Side-chain replacements in a minibinder against a Chloroflexota protein

The starting design was a helical minibinder of 94 residues, which sat with its first two helices and the loop between them against a pyridoxamine 5'-phosphate oxidase N-terminal domain-containing protein from Chloroflexota. No experimental measurements were used, and all structures and binding effects are computational predictions.

Target sequence: MPDSNGAMSPGELRMFLDERHLAIITTNGADGVPHSTPVWYLVENDGALAVIVLTNAVKLRNIERDALVSITIAPETRPYAYARYRGTASVHYDGVDGYPLAMAQRYMGNEPGRTWLEEQGQDPFAVIRLLDSSPQTWSDLELE

Starting binder sequence: SEEEERRRRKEEALRALRDLFVALYADLLDNDDPEANRRRAERALRFMVRLAREAGVSPEELAAIIQRVQERRAPSEKALPRRIMEILRAILAS

Along the first helix, binder residues Ala16, Leu20, Val22, Ala23, Ala26 and Asp27 covered a nonpolar surface formed by target Leu22, Pro38, Trp40, Leu54, Met108 and Trp116. In the loop, binder Asp30 and Asp32 paired with target Lys59 and Arg61. The second helix laid Phe47 against target Trp116 and its neighbours, and presented arginines to target Glu119 and Asp123. Each step made one replacement in the running best, initially this design.

The first step, Asp30Ser, was predicted to weaken affinity greatly and was discarded. The loop aspartate had hydrogen-bonded to target His35 and the backbone at Val58 and Lys59, rested against Thr37 and Val58, and formed a salt bridge with Lys59. With serine, the binder could not be placed reliably on the target. The shorter, uncharged side chain probably could not sustain this network.

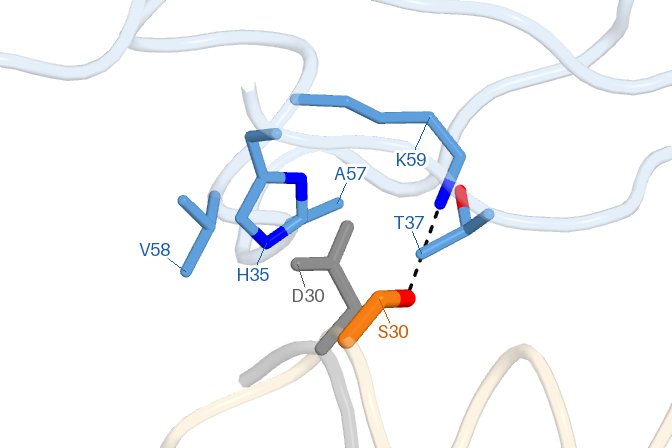
Asp30Ser beside target His35, Thr37, Val58 and Lys59, with the old side chain in gray, the new one in orange and target residues in blue. Here and below, any dashes link polar atoms that lie close in one sampled model; the description keeps to bonds found in a majority of the models.

Judged against the running best, Asp19Tyr in the first helix improved predicted binding and was carried forward. The aspartate had formed a salt bridge with target Arg20. Tyrosine instead hydrogen-bonded to that residue's backbone, lay against target Arg20, Leu22, Trp40 and Tyr107, and made a backbone hydrogen bond to Trp40. Seating a ring among these largely nonpolar neighbours apparently outweighed the lost charge pair.

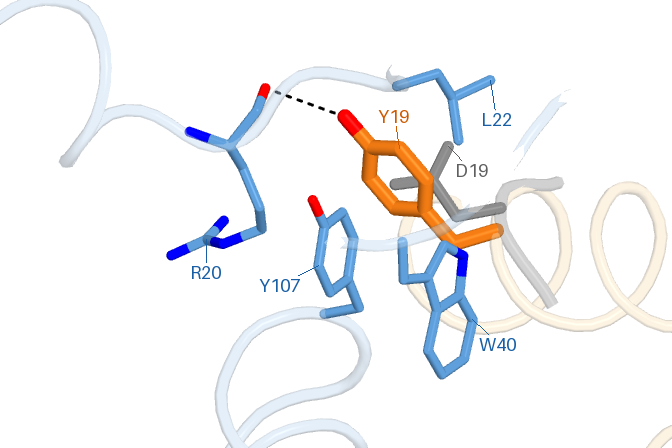
Asp19Tyr with target Arg20, Leu22, Trp40 and Tyr107.

The binder with Arg18Tyr was predicted to outbind the running best by a wide margin and took its place. This first-helix arginine had made no lasting contact, whereas tyrosine lay against target Leu22 and Glu76 and hydrogen-bonded to the glutamate. Binder Arg72 also gained a salt bridge to Glu76, so the benefit may have come from engaging that residue from two helices.

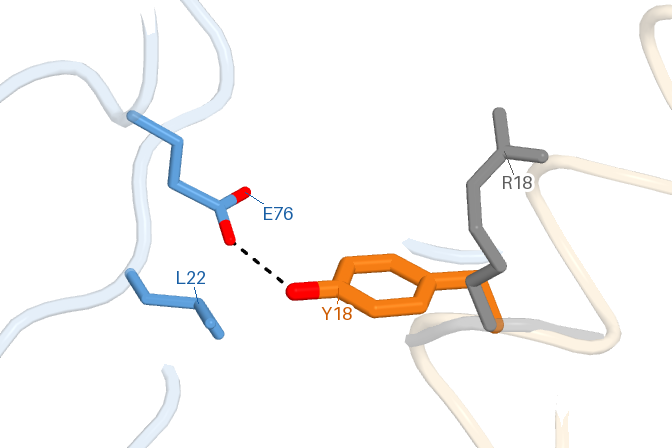
Arg18Tyr with target Leu22 and Glu76.

Val22Ala, a turn further along the helix, left predicted affinity about as it was and was not kept. Valine had touched target Leu22 and Pro38, while alanine only grazed Leu22. The packing supplied by the extra methyl groups seemed to contribute little.

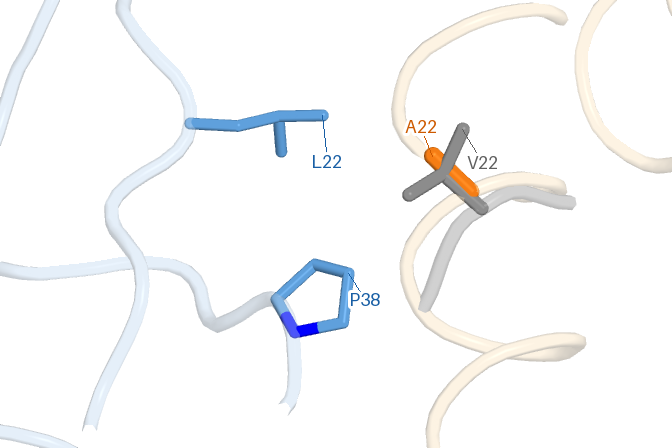
Val22Ala with target Leu22 and Pro38.

Compared with the running best, Tyr18Leu sharply diminished predicted binding, and the tyrosine stayed. Leucine held none of the contacts with target Leu22 and Glu76. The salt bridge from binder Arg72 to Glu76 also disappeared, as did the packing of binder Asp30 against target Lys59. Hydrophobicity alone thus appeared insufficient at position 18, although this step did not separate the reach of the ring from the hydrogen bond of its hydroxyl.

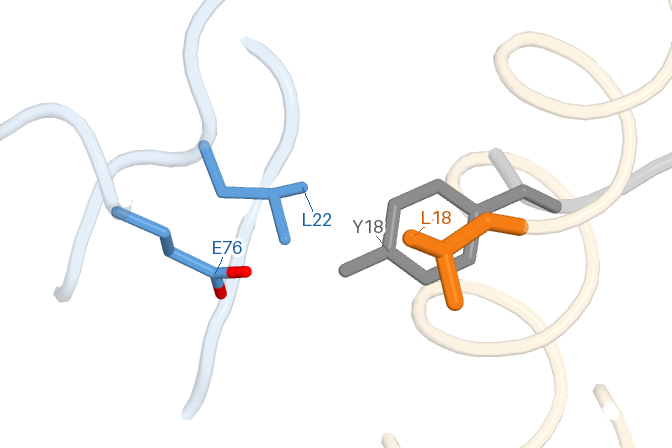
Tyr18Leu with target Leu22 and Glu76.

The binder with Asp33Ser roughly matched the running best in predicted binding and was set aside. This loop aspartate had only brushed target Asn56, and serine made no persistent contact. Unlike the same replacement at position 30, it removed a carboxylate that had little to do with the target.

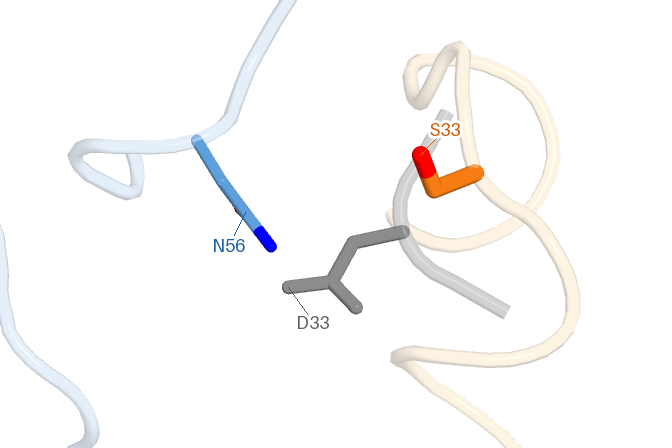
Asp33Ser with target Asn56.

Arg15Lys, in the first helix, left computed affinity essentially unchanged and was not adopted. Both side chains lay against target Arg20, so two positive charges remained close together. Binder Asp30 again lost its packing against target Lys59, which suggested that this contact was not the main cause of the decline with Tyr18Leu.

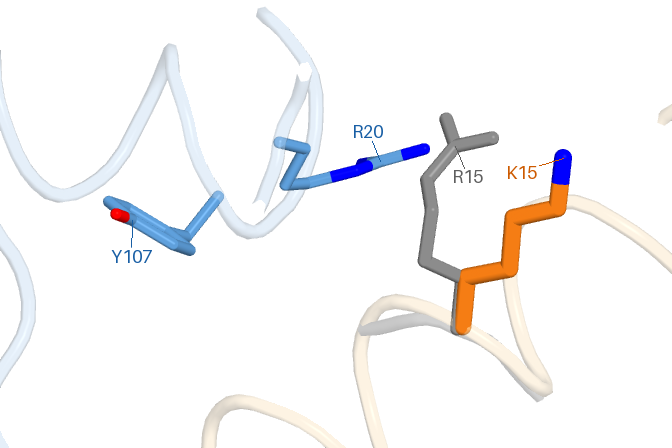
Arg15Lys with target Arg20 and Tyr107.

Judged against the running best, Arg40Lys in the second helix conferred no appreciable change in predicted binding, and arginine was retained. Lysine preserved the salt bridge to target Asp123, so either positive side chain appeared adequate. The packing of binder Asp30 against target Lys59 lapsed here too, without evident cost.

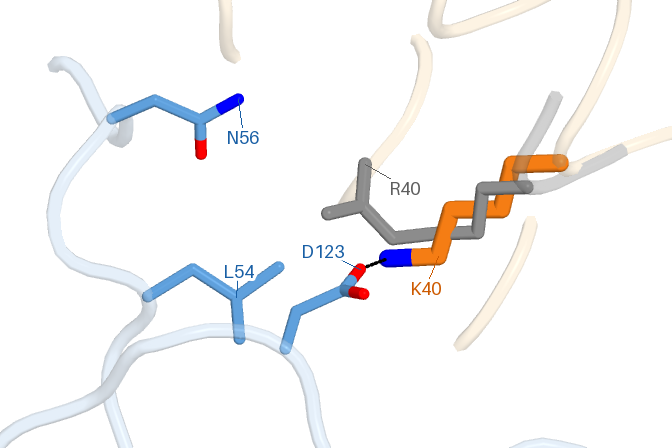
Arg40Lys with target Leu54, Asn56 and Asp123.

The binder with Asp27Glu was predicted to bind about as well as the running best and was not taken further. Either acid rested on target Leu54 from the end of the first helix, so the added methylene brought no new partner. Binder Val22 lost contact with target Pro38, a loss already tolerated with Val22Ala.

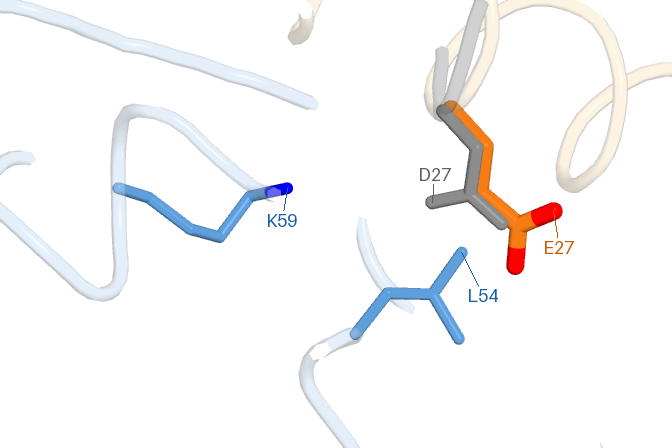
Asp27Glu with target Leu54 and Lys59.

Arg15Gln had little effect on predicted affinity and was not kept. The neutral glutamine removed the like-charge pairing with target Arg20, but gave up the packing as well, only skimming Arg20 and Tyr107. The two effects may have cancelled, or both may have been small.

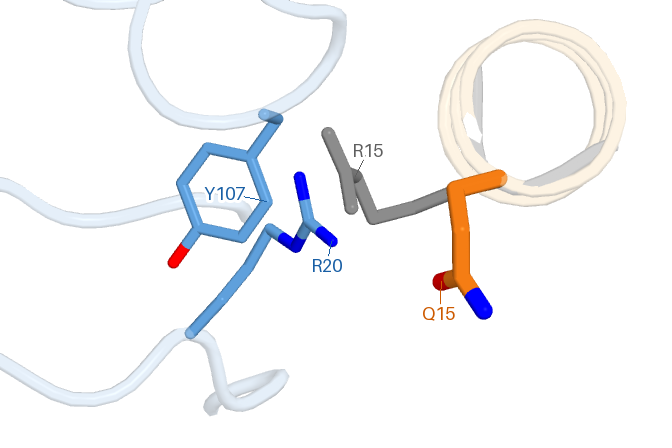
Arg15Gln with target Arg20 and Tyr107.

Relative to the running best, Arg73Tyr in the third helix conferred improved predicted binding, and it was carried forward. Arginine had lain against target Pro38. Tyrosine kept that contact and added a hydrogen bond to target Glu76, already a partner of binder Tyr18 and Arg72. Aromatic rings sit well against proline, and the gain plausibly came from combining such packing with a hydroxyl able to reach the carboxylate.

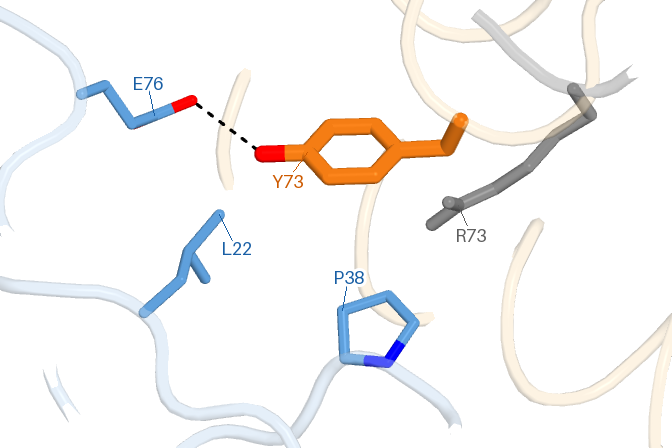
Arg73Tyr with target Leu22, Pro38 and Glu76.

The binder with Asp27Gln was predicted to be on a par with the new running best, which stood. Glutamine touched target Leu54 as aspartate had, and binder Arg40 regained a contact with Leu54 seen in the starting design. Since aspartate, glutamate and glutamine all fared similarly, neither charge nor exact length seemed important at position 27.

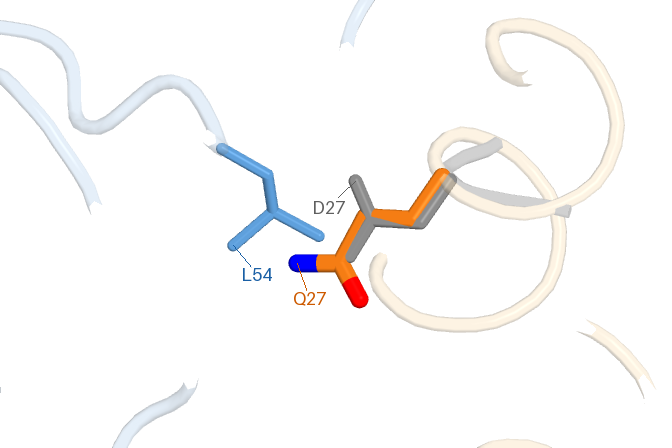
Asp27Gln with target Leu54.

Ala44Tyr, in the second helix, left modelled affinity much as it was and was not retained. Alanine already touched target Trp116, and the far larger tyrosine found no further partner. The ring was accommodated, but unlike the earlier tyrosines it made no hydrogen bond to the target, which may be why it brought no benefit.

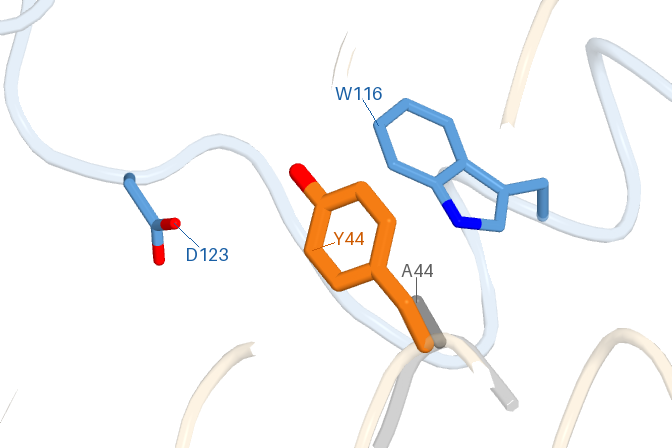
Ala44Tyr with target Trp116 and Asp123.

Set against the running best, the neighbouring Arg43Thr made no real difference to predicted binding and was dropped. A salt bridge with target Asp123 gave way to packing against target Gln120. The new contact may have compensated, or the bridge may have been dispensable because binder Arg40 also paired with Asp123.

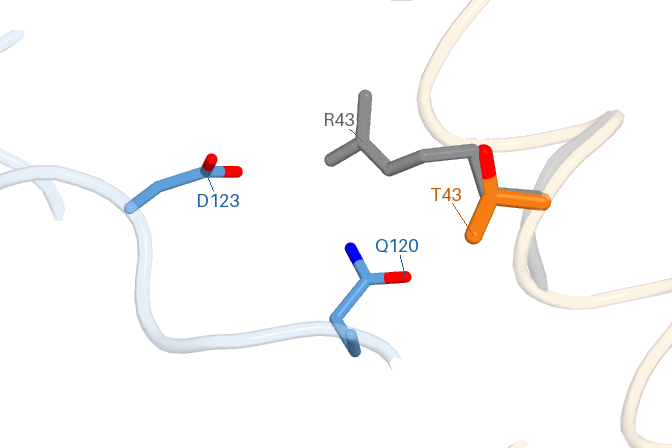
Arg43Thr with target Gln120 and Asp123.

The binder with Ala26Gly approximately matched the running best in computed affinity, and alanine was kept. Its methyl group had rested on target Pro38, whereas glycine made only glancing contact with Thr37 and Pro38. Glycine also tends to destabilize helices, and the contacts did not explain the absence of a penalty.

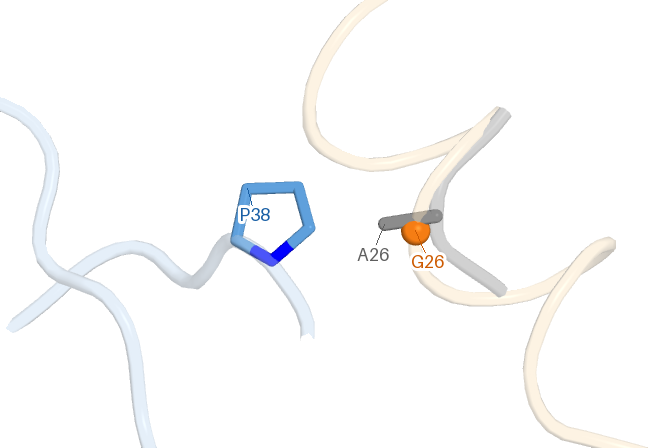
Ala26Gly with target Pro38.

Arg15Glu left predicted affinity about the same and was not adopted. Reversing the charge turned the like-charge contact with target Arg20 into a salt bridge, ordinarily a favorable exchange. Yet positive, neutral and negative residues had all performed alike here, perhaps because water screened the interaction.

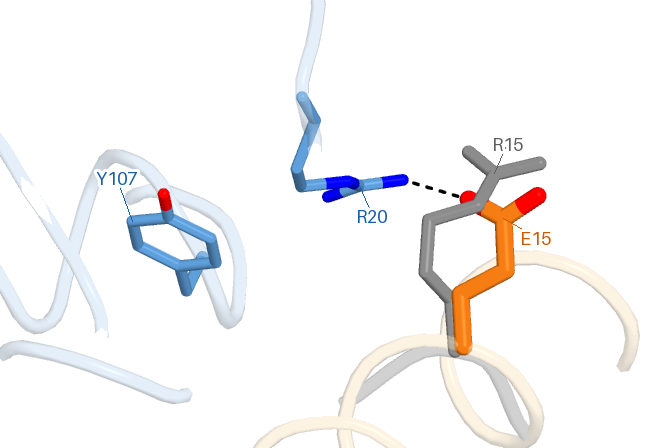
Arg15Glu with target Arg20 and Tyr107.

The best design overall was Arg18Tyr/Asp19Tyr/Arg73Tyr. It was predicted to bind far better than the starting design, and its interface was modelled with confidence.

Final binder sequence: SEEEERRRRKEEALRALYYLFVALYADLLDNDDPEANRRRAERALRFMVRLAREAGVSPEELAAIIQRVQERYAPSEKALPRRIMEILRAILAS

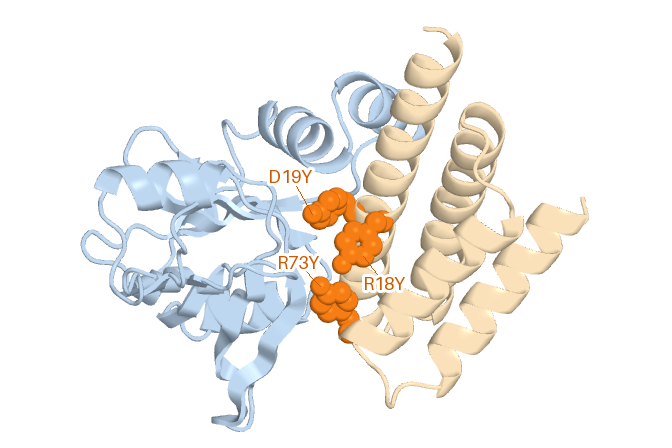
The whole final complex, with the target in pale blue, the binder in pale orange and the side chains that differ from the start as orange spheres.

Taken together, the predictions favored an aspartate at binder position 30, engaging target His35, Val58 and Lys59, and tyrosines placed where they could both pack and hydrogen-bond. Binder Tyr19 suited the patch formed by target Arg20, Leu22, Trp40 and Tyr107, while binder Tyr18 and Tyr73 joined Arg72 around target Glu76, with Tyr73 also covering Pro38. Binder Leu20 and Phe47 maintained nonpolar contact around target Trp116, although neither was varied. Binder positions 15, 22, 26, 27, 33, 40, 43 and 44 tolerated the replacements tried without predicted gain, so adjusting charge or bulk there offered little. The changes to avoid, according to the predictions, were trading the carboxylate of Asp30 for a small neutral side chain and trading Tyr18 for an aliphatic or basic one that failed to engage Glu76.